Student: The target is Minor tail protein: MASIDYVAKHIKDPDAVLDYPLGWKDWLVPGDTIVNATATLAGGTAAIDQVEHTNDVVTVWLSGGVVGQKCEITVHIVTDQGREDDRTILVTVKQR
The starting nanobody is: DVQLVESGGGLVQPGGSLRLSCAASGDILRIKAMGWYRQAPGKQRELVATIIRSGITNYADSVKGRFTISRDNAKNTVYLQMNSLRPEDTAVYYCNANVQIAPGTVQQYWGQGTLVTVSS

Structure prediction before any mutation:
């Protein structure tokens, strides 16, 4: 069975509105940059409020969720040179 | 689908002002956030300002205090008021929308861009 490779794991309080970065610096070829991003959340009731990016980092803003939930956020990027990739983070909702 | 049309770009002297507009059409009830990015020739695209559905705004440090993003919900239009313009602000400005295309999925949509040139 294939395992899920998370590029990062995070904790979120249900009342927080927080940003979570996913980086591609080591994957991008020189001179290439991110030009589009799509984010998909699976698991739980948290919501994606916004997706923004720099040349090599996508930031996903999350709100909501219920303590105990685990949310997988998968970001699909398209680059200026036409390359595409997916990276996934895990966000666990815990009281803080 | 969402369509975004920018307007308001042009040539302006340093210290001047411009107001950019971005009109959204199509499936606008699914828009969660709108904003502006810019790209100068030979440079990387950078985030300038965003406004989310609740009205919260965010700005790049390079434009704080000079640029203001606002929204007119009746016209489905987002504005960028750019004051105290500098030659470094010269760029193509792109409108961006974050649209919920499915439960749990948010996709970015882009306009065609409007050129702002700040030059004496």
């Amino acid at each position: 069975m294939a395992s899920i490779d998370y590029v990062a794991k995070h904790i979120k309080d249900p009342d927080a509105v927080l940003d979570y970065p996913l980086g591609w610096k080591d994957w991008l070829v020189p001179g290439d940059t991110i030009v589009n991003a799509t984010a998909t959340l699976a698991g739980g009731t948290a919501a994606i409020d916004q997706v923004e990016h720099t040349n090599d980092v996508v930031t996903v803003w999350l709100s909501g969720g219920v303590v105990g939930q685990k949310c997988e956020i998968t970001v699909h990027i398209v680059t200026d040179q036409g390359r595409e990739d997916d990276r996934t983070i895990l966000v666990t909702v815990k009281q803080r | 689908d969402v369509q975004l049309v920018e307007s308001g770009g042009g040539l302006v002297q340093p210290g001047g002002s411009l107001r950019l507009s971005c009109a959204a059409s199509g499936d606008i009830l699914r828009i969660k956030a709108m904003g502006w990015y810019r790209q100068a020739p030979g440079k990387q695209r950078e985030l300038v300002a965003t406004i989310i559905r609740s009205g919260i705004t965010n700005y790049a440090d390079s434009v704080k205090g000079r640029f203001t993003i606002s929204r007119d919900n009746a016209k489905n239009t987002v504005y960028l008021q750019m004051n105290s313009l500098r030659p470094e602000d010269t760029a193509v400005y792109y409108c961006n929308a974050n649209v919920q295309i499915a439960p749990g999925t948010v996709q970015q949509y882009w306009g065609q861009g409007t050129l702002v040139t700040v030059s004496s």

Tutor: Every structure and binding outcome discussed here is computed rather than measured.

Student: Numbering sequentially along each chain, is binding enhanced by N98Y+V106P+Q108V in the nanobody?

Tutor: No, predicted binding is greatly diminished, and no reliable pose emerges. In the starting binder's CDR3, N98 and Q108 hydrogen-bond to the backbone of target V51, while V106 and Q108 pair backbone to backbone with the target strand at A39 and A37. Proline lacks the amide hydrogen for such pairing, though any of the three substitutions could be responsible.

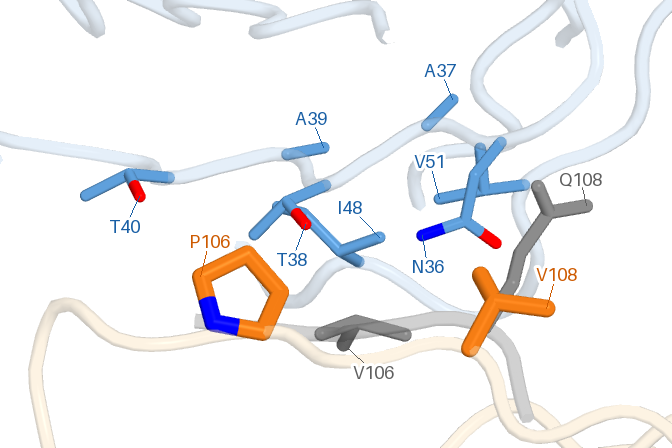
V106P and Q108V laid onto the earlier pose near target A37, A39 and V51, with old side chains gray, new ones orange and target residues blue. Here and below, any dashes link polar atoms that lie close in one sampled model; the text counts only contacts that most of the models share.

Student: Does S54K compromise recognition of the target?

Tutor: No, predicted recognition improves, and this becomes the working design. Neither serine nor lysine at this CDR2 position holds a steady target contact in these models, so the contacts leave the gain unexplained.

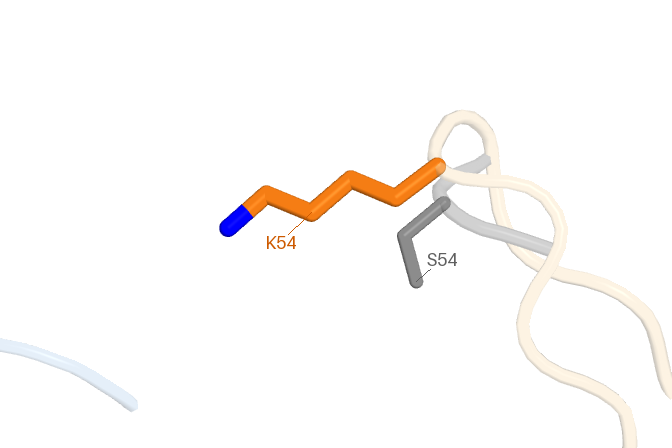
S54K, with no target residue close enough to be drawn.

Student: How's binding affected by T105Y+V106T?

Tutor: Very negatively, by prediction, with no dependable placement of the binder. Its T105 normally hydrogen-bonds to target T40, and its V106 rests against target I48 and V51. Threonine has valine's shape but would bring a hydroxyl into that hydrophobic spot, while tyrosine may be too long to replace the bond to T40.

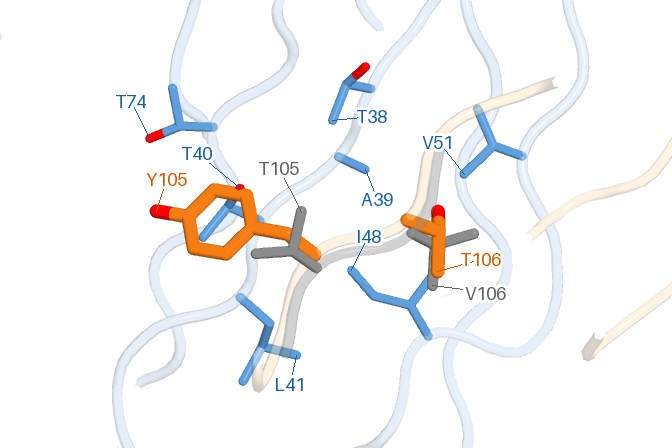
T105Y and V106T laid onto the earlier pose near target T40, I48 and V51.

Student: Predict the direction in which K32A+T50S+Q108N shifts affinity.

Tutor: Downward; affinity likely drops steeply, and the pose becomes uncertain. Binder K32, in CDR1, reaches target I48 and D49; binder T50, in CDR2, lies against target Q50; and binder Q108 bonds with target A37, V51 and H53. All three substitutions shorten side chains, which may put those partners out of reach.

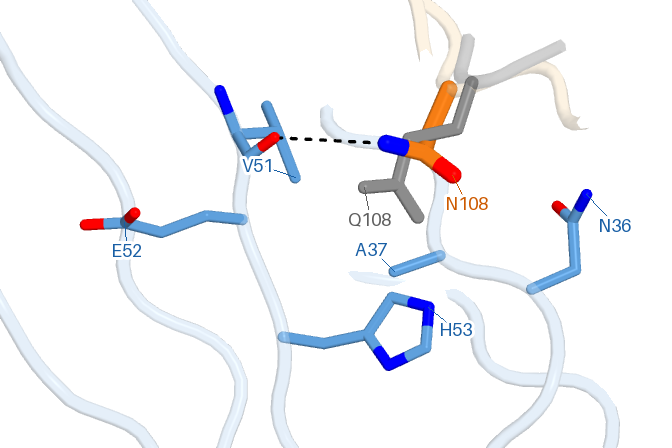
Q108N near target A37, V51 and H53.

Student: My colleague thinks N98F+V106T binds more poorly than the working design. Is that true?

Tutor: Yes, the predictions side with your colleague by a wide margin, and yield no trustworthy complex. Phenylalanine's side chain cannot make the hydrogen bond from binder N98 to the target's V51 backbone, and V106T again puts a polar group beside hydrophobic residues. Either could account for it.

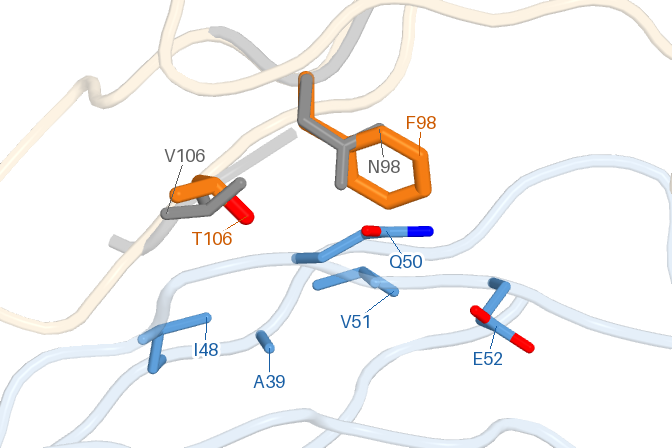
N98F and V106T laid onto the earlier pose near target I48, Q50 and V51.

Student: Say we engineer V106I alone. Gain, loss, or no real change?

Tutor: A predicted loss. Isoleucine keeps the backbone bond to target A39 and still touches target I48 and V51, so no missing contact explains it. I infer a snug site where even one extra carbon fits less well.

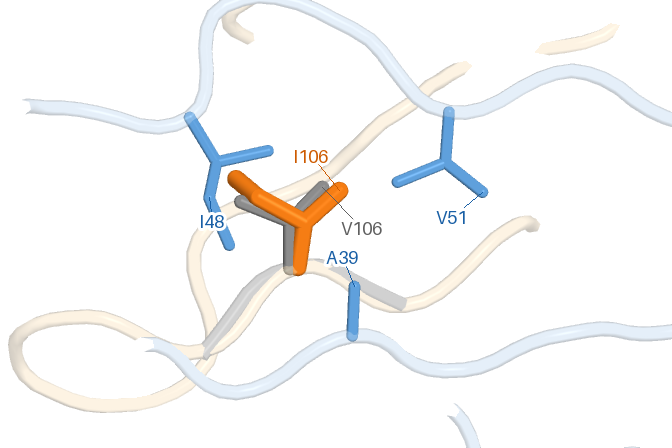
V106I beside target A39, I48 and V51.

Student: Is binding enhanced by T105P+V106I?

Tutor: No, it is predicted to be much diminished, with no clear pose. V106I alone keeps its pose, so the added proline probably does the further damage. It removes the hydroxyl that bonds to target T40 and may distort the binder's paired strand.

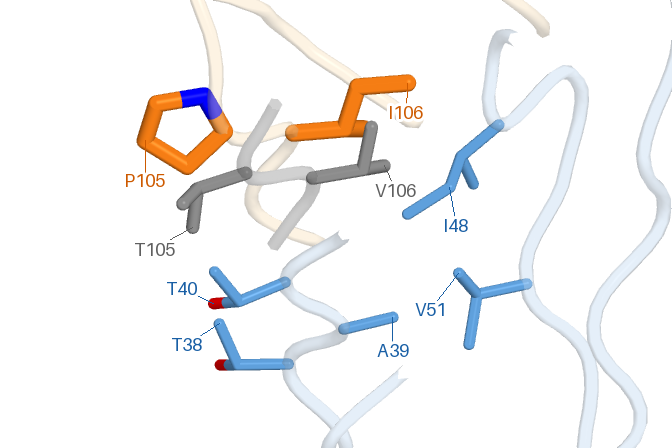
T105P and V106I laid onto the earlier pose near target A39, T40 and I48.

Student: Does I52V+G104R+V106A compromise recognition?

Tutor: Yes, modelled recognition is severely compromised, and the binder finds no settled position. Its I52, in CDR2, only grazes target D49 and Q50, so I suspect the CDR3 changes more. Binder G104 pairs with the backbone of target L41, where arginine may be hard to accommodate, and alanine at 106 would cover less of target I48 and V51.

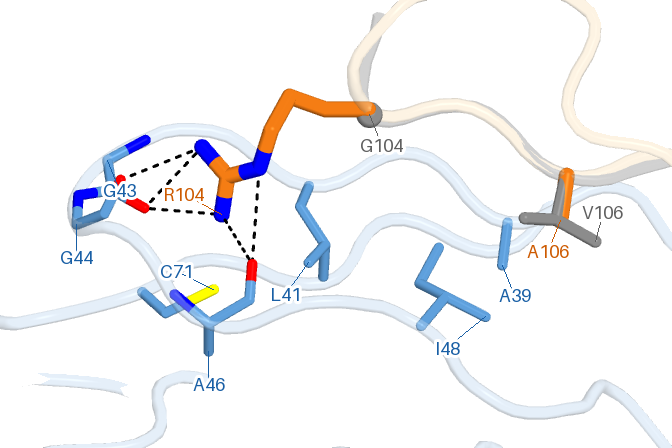
G104R and V106A near target A39, L41 and I48.

Student: How's binding affected by A33W+N98E+G104A?

Tutor: Negatively, and heavily so in the prediction, which gives no credible pose. Binder A33, in CDR1, sits against target Q50, perhaps leaving no room for tryptophan. Glutamate at 98 would replace the amide that bonds to target V51 with a charge, and G104A restricts the backbone beside target L41. Their effects cannot be separated.

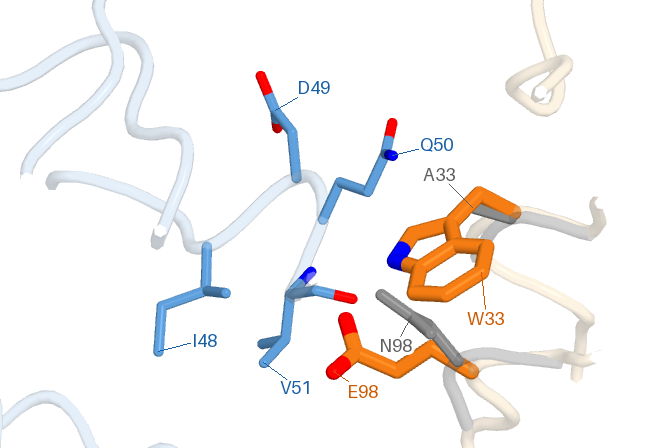
A33W and N98E laid onto the earlier pose near target D49, Q50 and V51.

Student: Which way does V106F shift affinity?

Tutor: Downward; affinity likely falls a long way, and this one substitution is enough to leave the pose unresolved. The space that valine fills against target I48 and V51 seems too small for a ring. Isoleucine's milder penalty fits that reading: being hydrophobic is not sufficient here.

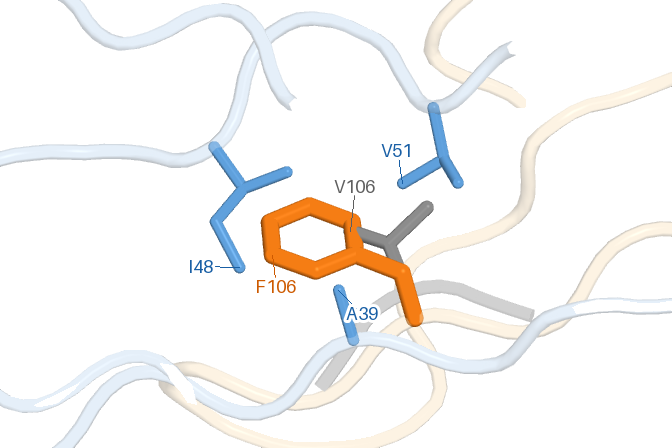
V106F laid onto the earlier pose near target A39, I48 and V51.

Student: Is my colleague right that I52T+N58M binds more poorly than the working design?

Tutor: No, it is predicted to bind more strongly, and both CDR2 substitutions carry forward. Binder T52 only brushes target Q50, much as isoleucine does. Binder M58 settles against target W61, whereas asparagine has no steady contact. Flexible, nonpolar methionine suits an aromatic surface, making that a plausible source of the gain, though it isn't tested alone.

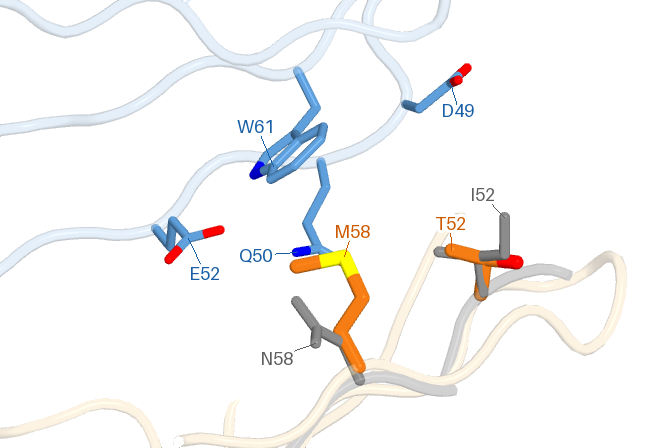
I52T and N58M near target Q50 and W61.

Student: Suppose we introduce A33Y+T50L. Gain, loss, or no real change?

Tutor: A large predicted loss, without a convincing pose. Binder T50 touches and hydrogen-bonds to target Q50, and binder A33 lies just beside that residue. Leucine gives up the hydroxyl, and both replacements add bulk, probably crowding the target's glutamine.

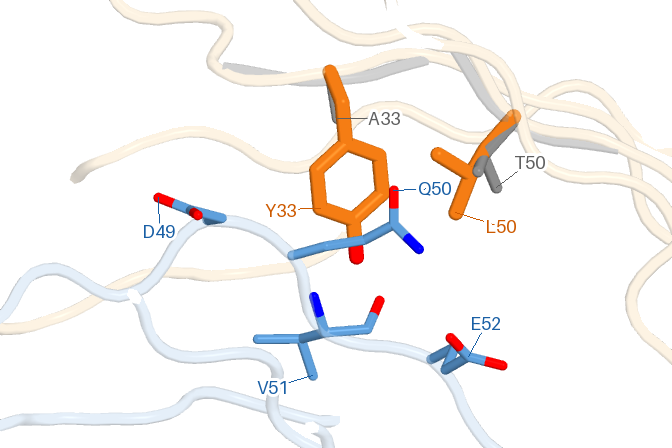
A33Y and T50L laid onto the earlier pose near target D49 and Q50.

Student: Is binding enhanced by T50Q+T52Y?

Tutor: No, computed binding is sharply diminished. Both new binder side chains lie against target Q50, but the hydrogen bond from threonine 50 is gone. Closer contact from tyrosine evidently doesn't rescue the mutant, and the longer glutamine may have the wrong reach despite being polar.

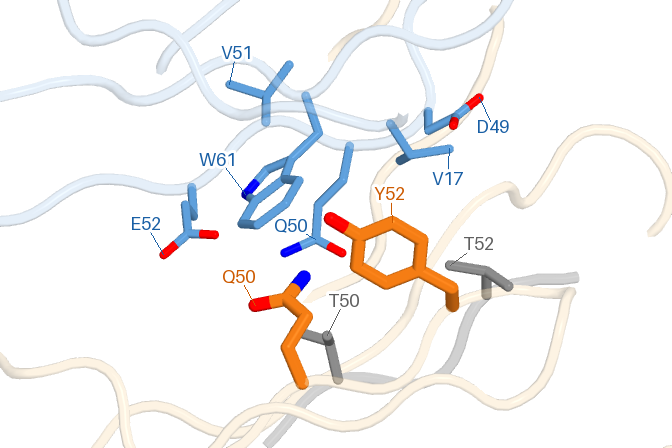
T50Q and T52Y near target D49, Q50 and W61.

Student: Does G104S+T105S+V106G compromise recognition?

Tutor: Yes, predicted recognition suffers badly, and no firm pose remains. These binder positions run alongside target L41, T40 and A39. Glycine at 106 removes the side chain that meets target I48 and V51 and may loosen the strand, although the two serines could also contribute.

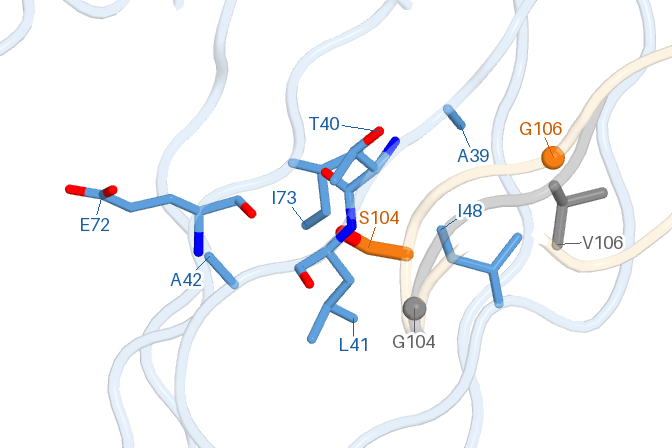
G104S and V106G laid onto the earlier pose near target A39, L41 and I48.

Student: How's binding affected by L29S+Q107D?

Tutor: Positively, according to the prediction, so this is the new working design. Binder D107 keeps glutamine's contact and hydrogen bond with target T38 and adds a bond to target N36; a short carboxylate suits these two polar donors. The gain comes despite binder Q108 losing its backbone pairing with target A37. Position 29, in CDR1, has no steady contact before or after, but an indirect effect is possible.

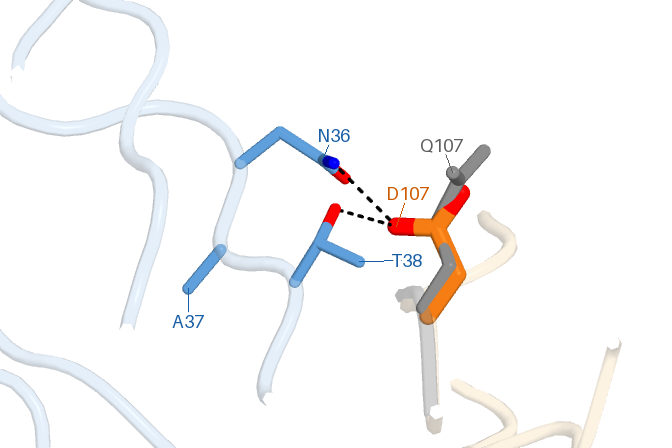
Q107D beside target N36, A37 and T38.

Student: Predict the direction in which T105P+D107F shifts affinity.

Tutor: Downward; affinity likely plunges, and the binder cannot be placed with confidence. Neither new side chain can hydrogen-bond, so the links from binder T105 to target T40 and from binder D107 to target N36 and T38 would all go. This face of the target strand appears to prefer polar partners.

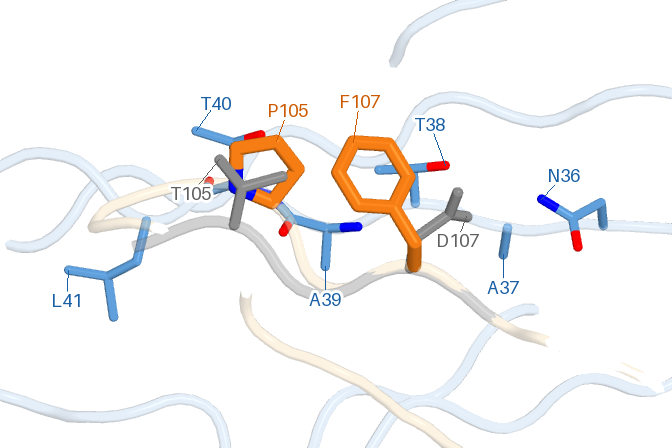
T105P and D107F laid onto the earlier pose near target N36, T38 and T40.

Student: My colleague expects A33Q+M58Y+T105H to bind more poorly than the working design. Do you agree?

Tutor: Yes, far more poorly in the prediction, with no reliable pose. Each substitution enlarges a binder residue already in contact: A33 with target Q50, M58 with target W61, and T105 with target T40. Crowding is plausible, but I can't say at which site.

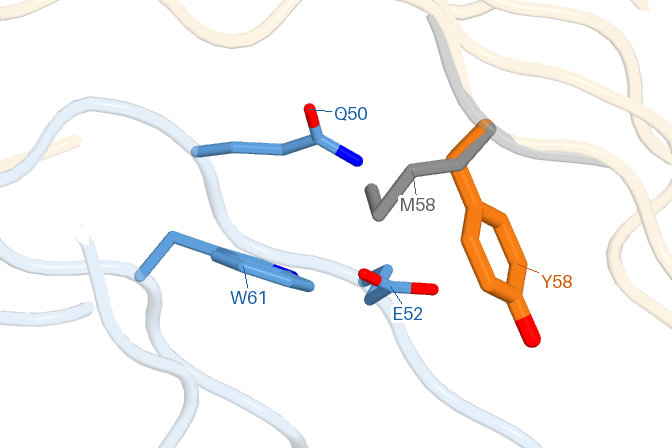
M58Y laid onto the earlier pose near target Q50, E52 and W61.

Student: Say we engineer K32I+I56M+Q108M. Gain, loss, or no real change?

Tutor: A predicted gain, and all three join the working design. Binder I32 sits against target I48 and D49, which lysine by now only skims. Binder M56, in CDR2, reaches target W61, where isoleucine has no steady contact. Binder M108 trades glutamine's hydrogen bonds for nonpolar contact with target A37, V51 and H53. Elsewhere, the binder's framework R45 gains bonds to target V35 and H53 while losing one to N55, and binder N98 loses contact with target Q50. Better hydrophobic coverage may explain the gain, but no single substitution can be credited.

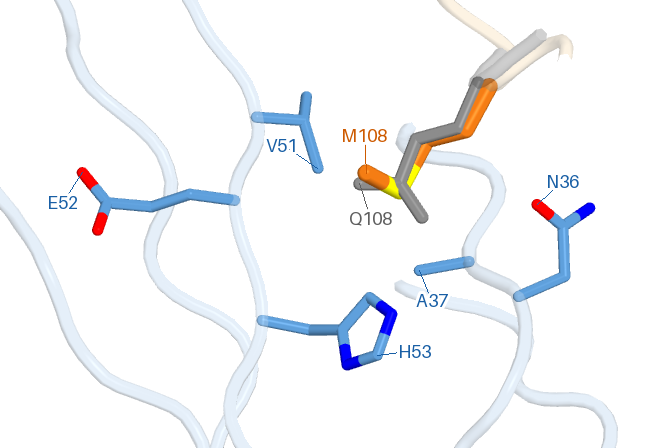
Q108M near target A37, V51 and H53.

Student: Is binding enhanced by K54Y?

Tutor: No, predicted binding is essentially unaltered, so lysine stays. In the current model, binder K54 forms a salt bridge with target D49 and a hydrogen bond with target S63, while tyrosine merely grazes D49. The contacts don't explain the tie, which suggests those bonds add little net strength.

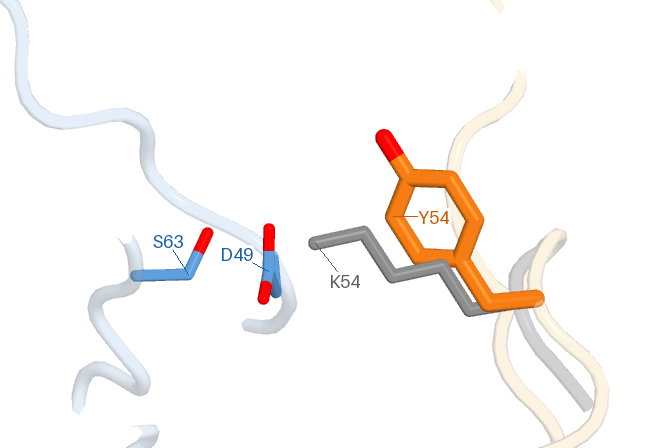
K54Y near target D49 and S63.

Student: Which design comes out best overall?

Tutor: The one combining L29S+K32I+I52T+S54K+I56M+N58M+Q107D+Q108M. It has a confidently modelled interface and is predicted to bind far better than the start: DVQLVESGGGLVQPGGSLRLSCAASGDISRIIAMGWYRQAPGKQRELVATITRKGMTMYADSVKGRFTISRDNAKNTVYLQMNSLRPEDTAVYYCNANVQIAPGTVDMYWGQGTLVTVSS

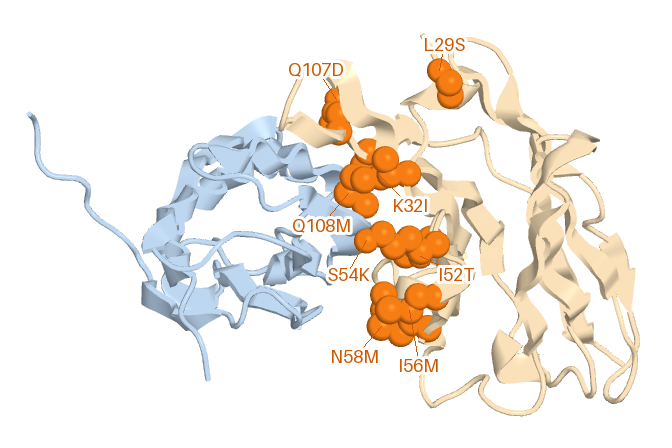
The whole final complex, target pale blue and binder pale orange, with side chains that differ from the start as orange spheres.

Student: What does this target want from a binder?

Tutor: The predictions favor a CDR3 strand whose backbone pairs with the target through binder G104 and V106. Valine at 106 has the clearest support, since both larger replacements fare worse on their own. Short polar side chains, binder T105 and D107, suit target T40, T38 and N36. Binder N98 bonds to the target's V51 backbone, and small residues at binder 33, 50 and 52 surround target Q50, with T50 supplying a hydrogen bond.

Around that core, the favored designs use nonpolar side chains: methionines at 56 and 58 against target W61, methionine at 108 against target A37, V51 and H53, and isoleucine at 32 against target I48. Binder 54 accepts lysine or tyrosine. The binder's framework Y37, Q44, R45, L47 and W110 complete the interface, though none is varied.

The predictions disfavor proline in the paired strand, departures from valine at 106, added bulk around target Q50, and giving up the hydrogen bonds from binder 50, 98, 105 and 107. Apart from position 106, those warnings rest on combined substitutions, so they are less certain residue by residue.